The target was a BolA family transcriptional regulator.

Target sequence: MPVSSADIEAALREALAPQTLEVRDDSHLHAGHAGAREGRHFHVLVVSDRFNQLSRLKRHRLVYDALYLLIPRGIHALAIDARAPGD

Starting nanobody, numbered sequentially along its chain: EVQLLESGGGEVQPGGSLRLSCAASGFTVSDYLMSWYRQAPGKQREWVSVIGPNGITAYAESVKGRFTISRDNAKNTLYLQMSSLRAEDTAVYYCVRHTHKIDGNYIRVSDYWGQGTLVTVKP

Predicted starting complex, target first:
Amino acid sequence: MPVSSADIEAALREALAPQTLEVRDDSHLHAGHAGAREGRHFHVLVVSDRFNQLSRLKRHRLVYDALYLLIPRGIHALAIDARAPGD
Amino acid sequence: EVQLLESGGGEVQPGGSLRLSCAASGFTVSDYLMSWYRQAPGKQREWVSVIGPNGITAYAESVKGRFTISRDNAKNTLYLQMSSLRAEDTAVYYCVRHTHKIDGNYIRVSDYWGQGTLVTVKP
Repeated sequence: MPVSSADIEAALREALAPQTLEVRDDSHLHAGHAGAREGRHFHVLVVSDRFNQLSRLKRHRLVYDALYLLIPRGIHALAIDARAPGD
Repeated sequence: EVQLLESGGGEVQPGGSLRLSCAASGFTVSDYLMSWYRQAPGKQREWVSVIGPNGITAYAESVKGRFTISRDNAKNTLYLQMSSLRAEDTAVYYCVRHTHKIDGNYIRVSDYWGQGTLVTVKP
């Protein structure tokens, strides 16, 4: 089954308890790019207390790790906007 | 140079068992998300199972309770123990390392694939 934005949304809510979460399937915007054949592209806006005092790199890592079970189901790329509430 | 070398495929009767192995070199298996995929004749490639660095595993519904993914860190080898095999399990099975890299505002997943090992479950 192809991964959906709803699958990603559920996983991020469980792992990060976000105050704000928006997940968008951007795969159609990348159809001509080298990566489009390999899987799906998603944009994620996530606001969570779990990001407090973390660098952008570590915040991105938390998002990637939360999607652990979905990566093999076809996630190719994630555009990530990860914020703490006081950002 | 990353290499993934599958073995252990073959012919088996329905209800039988096989263990697939994937010998890895150029990286440490326990540092990555590692998966098995399979492709049956005339069908699209499908995910079978994954194991992560923390040891957490997951399985496709069609194989839950029959297949077990594991690894041996001393041998740097990934395994798929298959039991209660059925005709629909006939496929080429692939060992896959899921890699990611940061590319600006993106995390991009990049997979390394083995050559595959054929499993045939006789009618």

All structures and binding outcomes described here were computed rather than measured.

## Mutant 1: S35V and G104D

S35V with G104D was annotated as neutral for predicted affinity. In CDR1, valine rested on target P72, which serine had only grazed, but binder W47 lost its contact with that proline. In CDR3, aspartate kept glycine's backbone hydrogen bond to target R56, an interaction that needs no side chain. The starting design was retained.

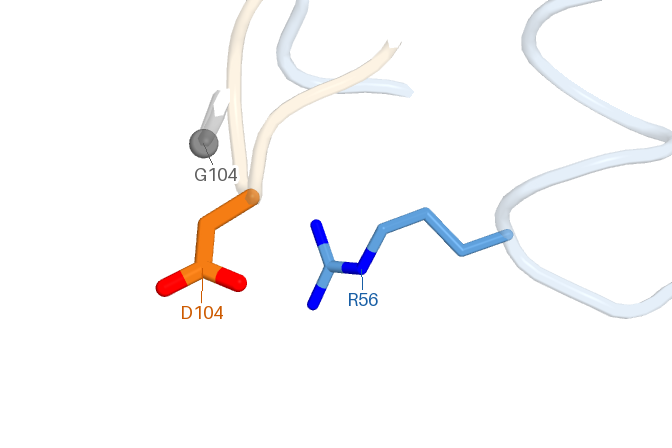
G104D beside target R56, with the old residue in gray, the new in orange and the target in blue. Throughout, dashed lines are the polar contacts of just the one model drawn; only those that persist from model to model count as bonds in the text.

## Mutant 2: I102R and Y106V

With I102R and Y106V, the binder was predicted to bind far more tightly, and both CDR3 substitutions were carried forward. Arginine kept isoleucine's contact with target L57 and also reached H60, despite lying near the target's positively charged R56. Valine touched only target A79, where tyrosine had covered A77, L78 and A79. Arginine's reach may have helped, as may valine's preference for strand geometry, but neither was tested alone.

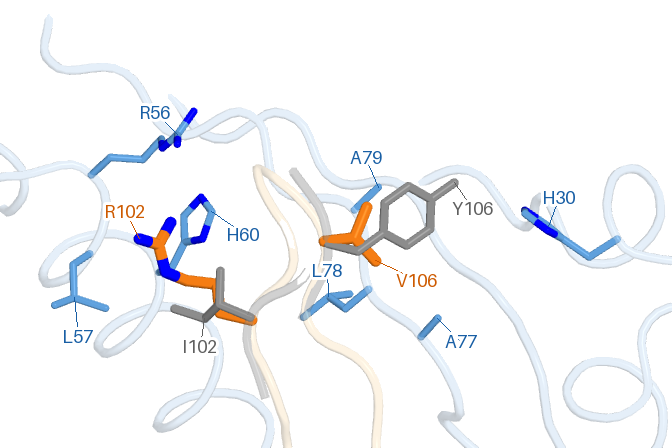
Y106V and I102R with target R56, L57, H60 and A77 to A79.

## Mutant 3: D103T and N105D

Versus the best design so far, D103T with N105D bound about equally well in the model and was not kept. Binder position 103 made no lasting contact either way. At 105, aspartate exchanged asparagine's hydrogen bond to target R56 for a salt bridge, touched target H60 and stayed paired with the backbone of target I80. The attractive charge pair brought no evident net gain.

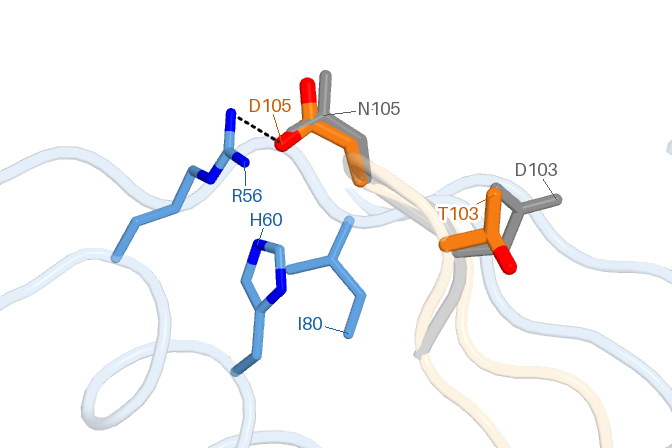
N105D and D103T with target R56, H60 and I80.

## Mutant 4: N54S

The N54S substitution reduced predicted affinity and was dropped. This CDR2 asparagine had hydrogen-bonded to target Y68, whereas serine hardly reached it. Serine is also polar, but was probably too short to maintain the bond.

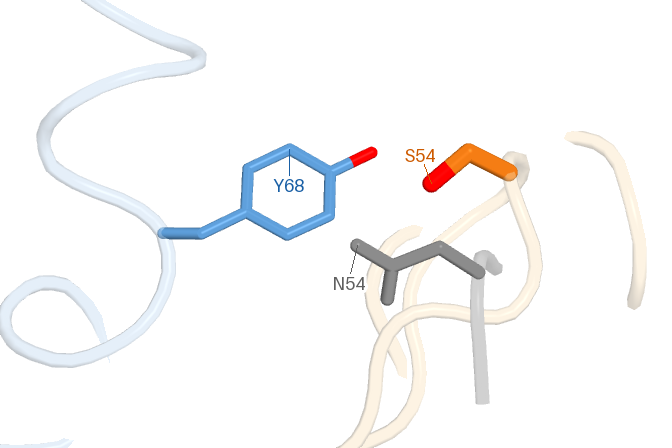
N54S beside target Y68.

## Mutant 5: P53Y and N105L

When P53Y and N105L were introduced, predicted binding was greatly weakened and the binder shifted position. In CDR2, tyrosine lay against target R61 and D65, where proline had met Y68. Leucine lost both of asparagine's hydrogen bonds, to target R56 and I80. New contacts, including a salt bridge from binder D31 to target R61, apparently could not offset these losses and others at binder N54 and R102.

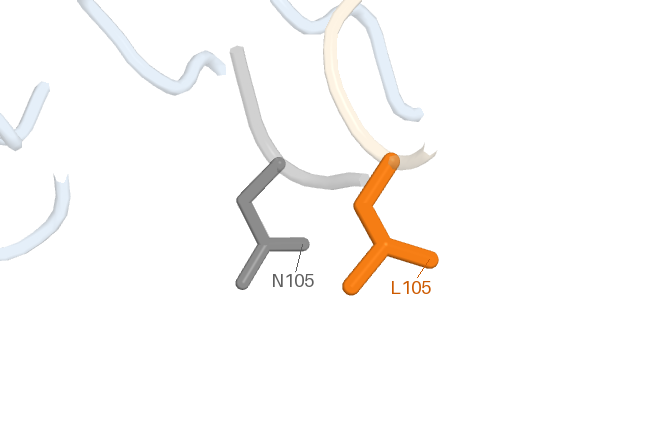
N105L, with the old binder laid onto the new pose and no target residue near enough to draw.

## Mutant 6: N105S and V109K

Predicted binding after N105S and V109K was far worse than that of the best design so far. Serine kept the backbone bond to target I80 but lost the bond to R56, and binder R102 left target H60. Lysine added target I75 to valine's contacts with I71 and H76, but placed a charge against nonpolar side chains, which was probably costly. Either substitution could have been responsible.

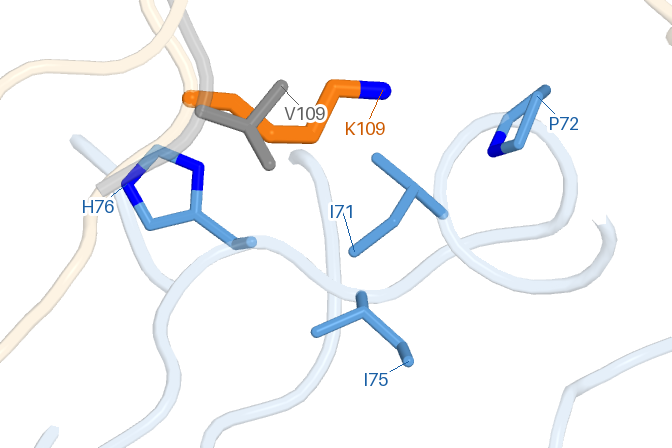
V109K with target I71, P72, I75 and H76.

## Mutant 7: H98F and V109I

H98F with V109I was annotated as enhancing predicted affinity, and this mutant became the best design so far. Phenylalanine kept histidine's contact with target P72 and added I71. Isoleucine preserved valine's contacts and extended to target I75. Together, these CDR3 residues probably covered the hydrophobic patch more completely.

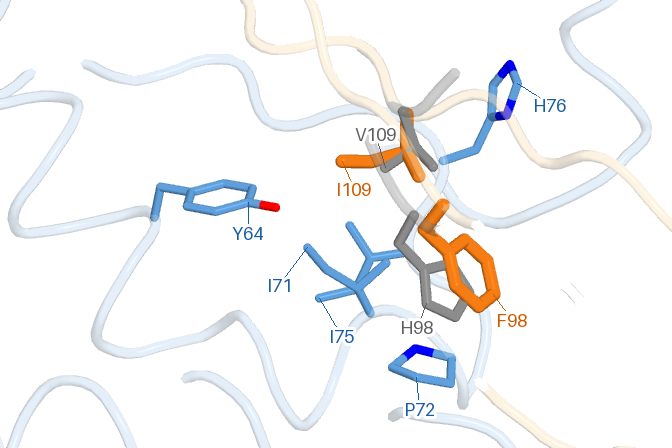
V109I and H98F with target Y64, I71, P72, I75 and H76.

## Mutant 8: V50F and N105S

Versus the best design so far, V50F with N105S was predicted to bind far worse. In CDR2, phenylalanine added target Y68 and L69 to valine's contact with P72. However, binder Y37 stopped packing against that proline and binder N54 lost its hydrogen bond, suggesting crowding. Position 105 showed only its backbone bond to target I80 both before and after, leaving serine's contribution unclear.

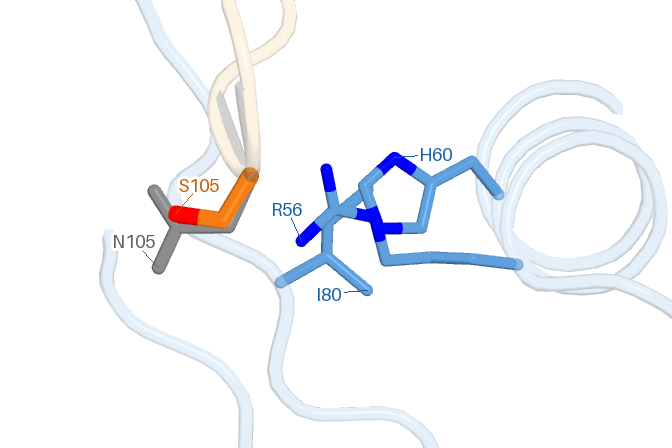
N105S with target R56, H60 and I80.

## Mutant 9: I109Y

The I109Y substitution sharply reduced predicted affinity. Tyrosine still touched target I71 and I75 and paired with the backbone of H76, but no longer packed against that histidine. Binder H100 lost its hydrogen bond to target Y64, and binder I107 left target H60. The large ring probably disturbed the surrounding CDR3.

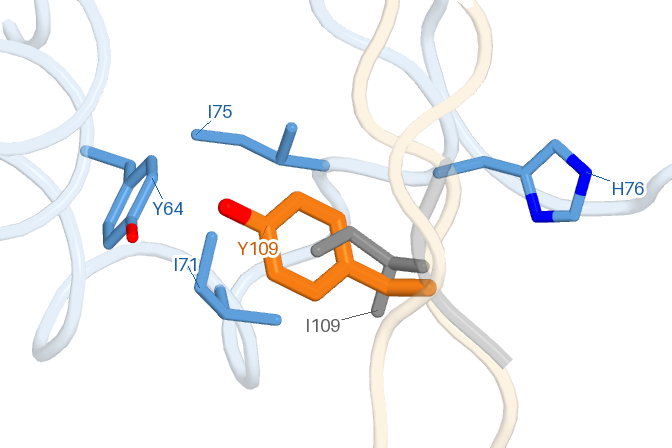
I109Y with target Y64, I71, I75 and H76.

## Mutant 10: L33V and I109D

When L33V and I109D were introduced, modelled binding was greatly weakened. In CDR1, leucine had spanned target Y68, I71 and P72, while valine reached only Y68. Aspartate held on to target H76 but lost I71 and I75. Both substitutions withdrew nonpolar contact from the same patch, a plausible cause of the decline.

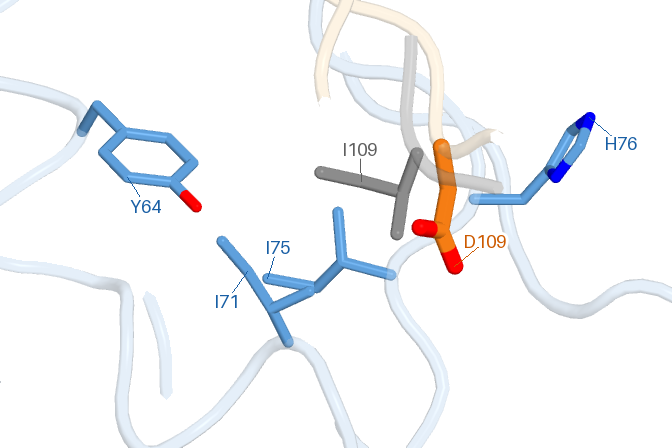
I109D with target Y64, I71, I75 and H76.

## Mutant 11: D111E

Predicted binding after D111E was on par with that of the best design so far, which stayed unchanged. Neither acidic side chain at this CDR3 position engaged the target consistently, so the extra length presumably mattered little.

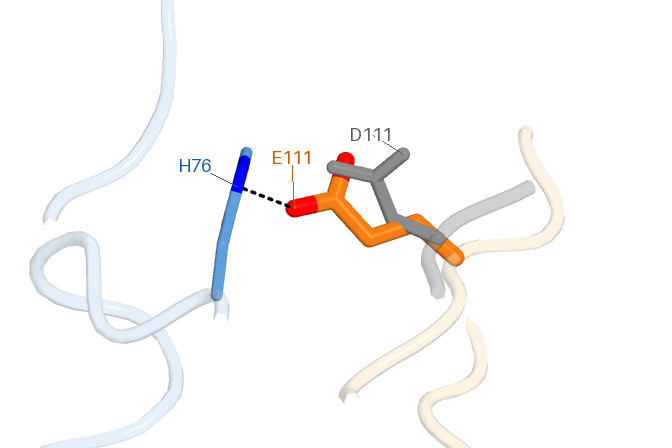
D111E with target H76.

## Mutant 12: P53L and F98L

P53L with F98L was annotated as reducing predicted affinity. Binder position 53 remained peripheral, brushing target R61 as well as Y68. At 98, leucine kept target P72 but lost I71, and binder L33 slipped off P72. A flat aromatic ring may have fitted better here, though P53L could also have contributed.

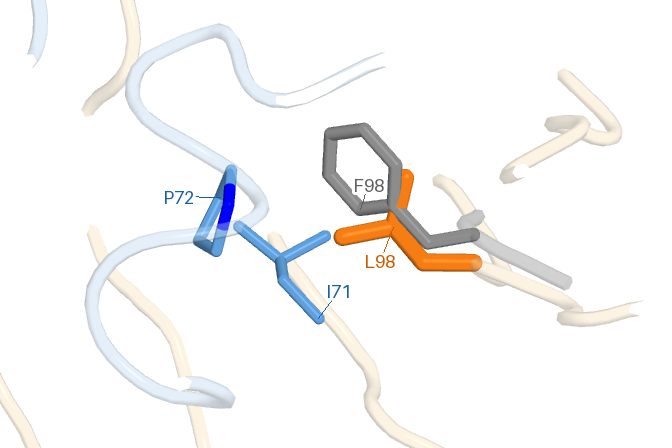
F98L beside target I71 and P72.

## Mutant 13: N54F and H100M

With N54F and H100M, the binder was predicted to bind less tightly. Phenylalanine gave up the hydrogen bond to target Y68 and found no stable replacement. Methionine lay against target H60, R61 and Y64 but lacked histidine's hydrogen bond to Y64. Binder I56, A58 and I107 gained contacts while L33 lost one, so extra packing seemed a poor exchange for two hydrogen bonds.

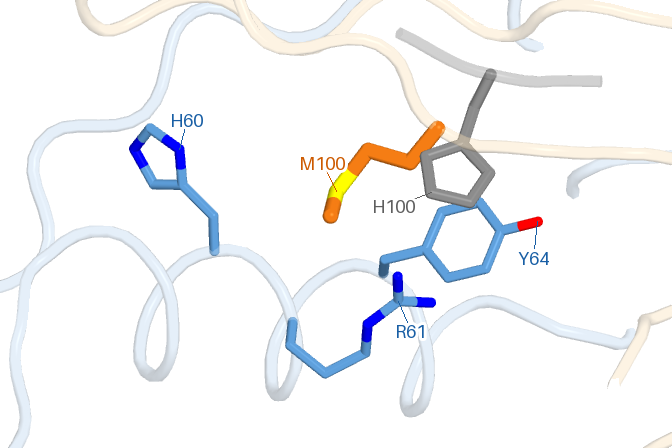
H100M with target H60, R61 and Y64.

## Mutant 14: S35R and F98Y

Versus the best design so far, S35R with F98Y was predicted to bind far worse. Both original residues had touched target P72, and binder F98 had also met target I71. The mutant could not be placed reliably, so no new contacts explained the result. A bulky charge or an added hydroxyl may have been hard to accommodate on this nonpolar surface.

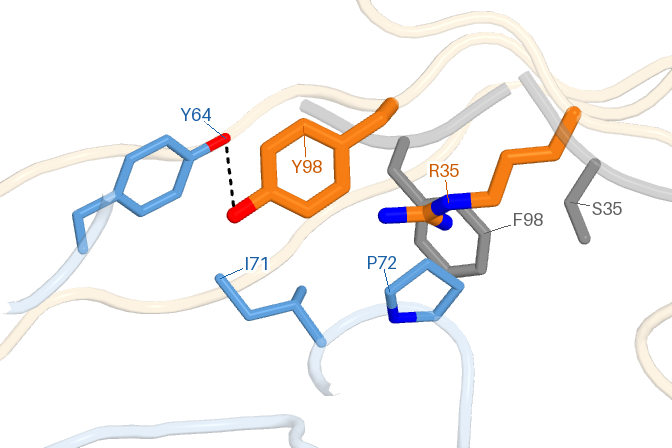
F98Y and S35R with target Y64, I71 and P72.

## Mutant 15: S35F and G104Y

The S35F and G104Y substitutions greatly reduced predicted affinity. Tyrosine leaned on target R56, which glycine had only skimmed. Phenylalanine kept serine's contact with target P72, but binder L33 lost target I71 and P72, and binder Y37 lost its hydrogen bond to that proline's backbone. The ring at 35 may have displaced its neighbours.

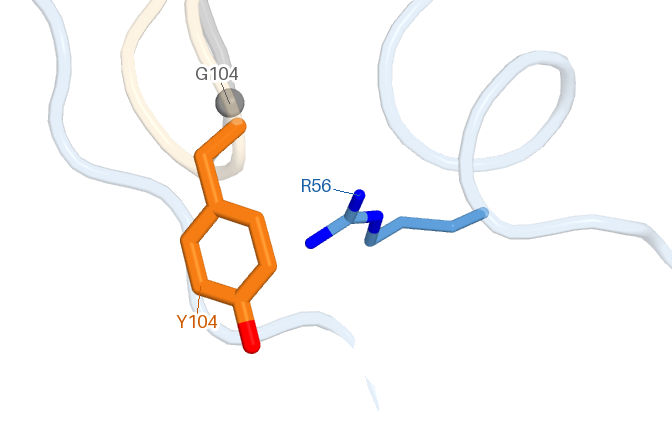
G104Y beside target R56.

## Mutant 16: S35N and P53L

When S35N and P53L were introduced, predicted binding was much weaker. Asparagine made only marginal contact with target P72, where serine had packed, and leucine grazed target R61 and D65 instead of Y68. Binder L33 and Y37 lost packing against target P72, and binder W47 left target R73. This loosening probably outweighed gains at binder I56 and A58.

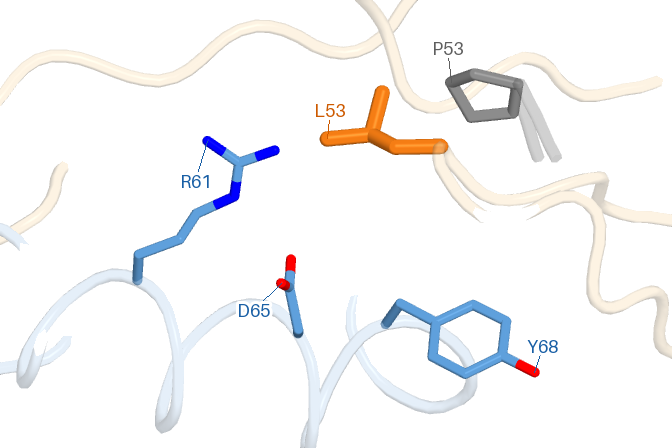
P53L with target R61, D65 and Y68.

## Mutant 17: I56A

Predicted binding after I56A was better than that of the best design so far, and the substitution was kept. Both isoleucine and alanine at this CDR2 position only brushed target Y68 and L69, so their contacts did not explain the gain.

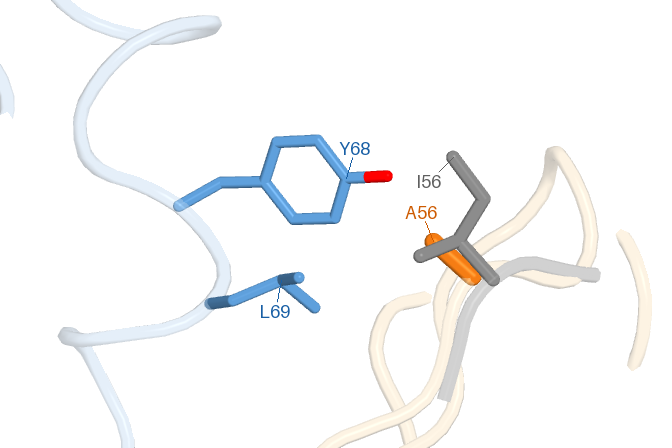
I56A beside target Y68 and L69.

## What the predictions favored

The best design overall carried I56A, H98F, I102R, Y106V and V109I, and was predicted to bind far better than the start.

Final sequence: EVQLLESGGGEVQPGGSLRLSCAASGFTVSDYLMSWYRQAPGKQREWVSVIGPNGATAYAESVKGRFTISRDNAKNTLYLQMSSLRAEDTAVYYCVRFTHKRDGNVIRISDYWGQGTLVTVKP

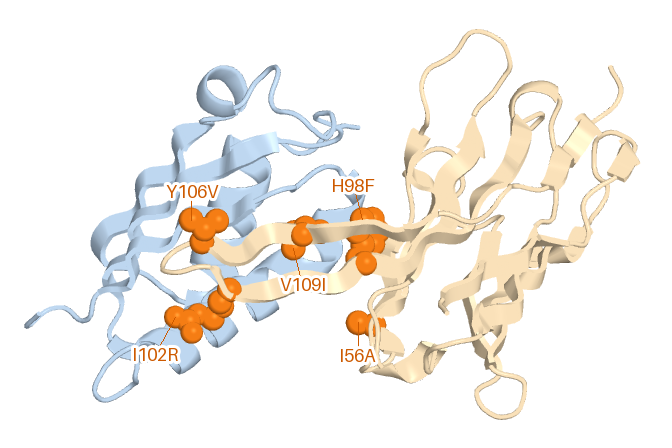
The final complex, with the target in pale blue, the binder in pale orange and the substituted side chains as orange spheres.

The predictions favored close, largely nonpolar coverage of target I71 and P72, supplied by binder L33, Y37, W47, V50, F98 and I109, with a small residue such as serine at 35. CDR3 added backbone hydrogen bonds from N105, I107 and I109 to target I80, L78 and H76, respectively.

Around this core, they favored hydrogen-bonding side chains: binder N54 facing target Y68, binder H100 facing target Y64, and asparagine or aspartate at 105 facing target R56. The binder also fared better with alanine at 56 and with R102 and V106 together.

The clearest choices to avoid, each tested alone, were serine at binder position 54 and tyrosine at 109. Paired substitutions argued less directly against a charge at 109, bulk at 35 or 50, replacing P53 or F98, and serine or leucine at 105. Added contacts did not improve predicted binding when established ones were lost around them.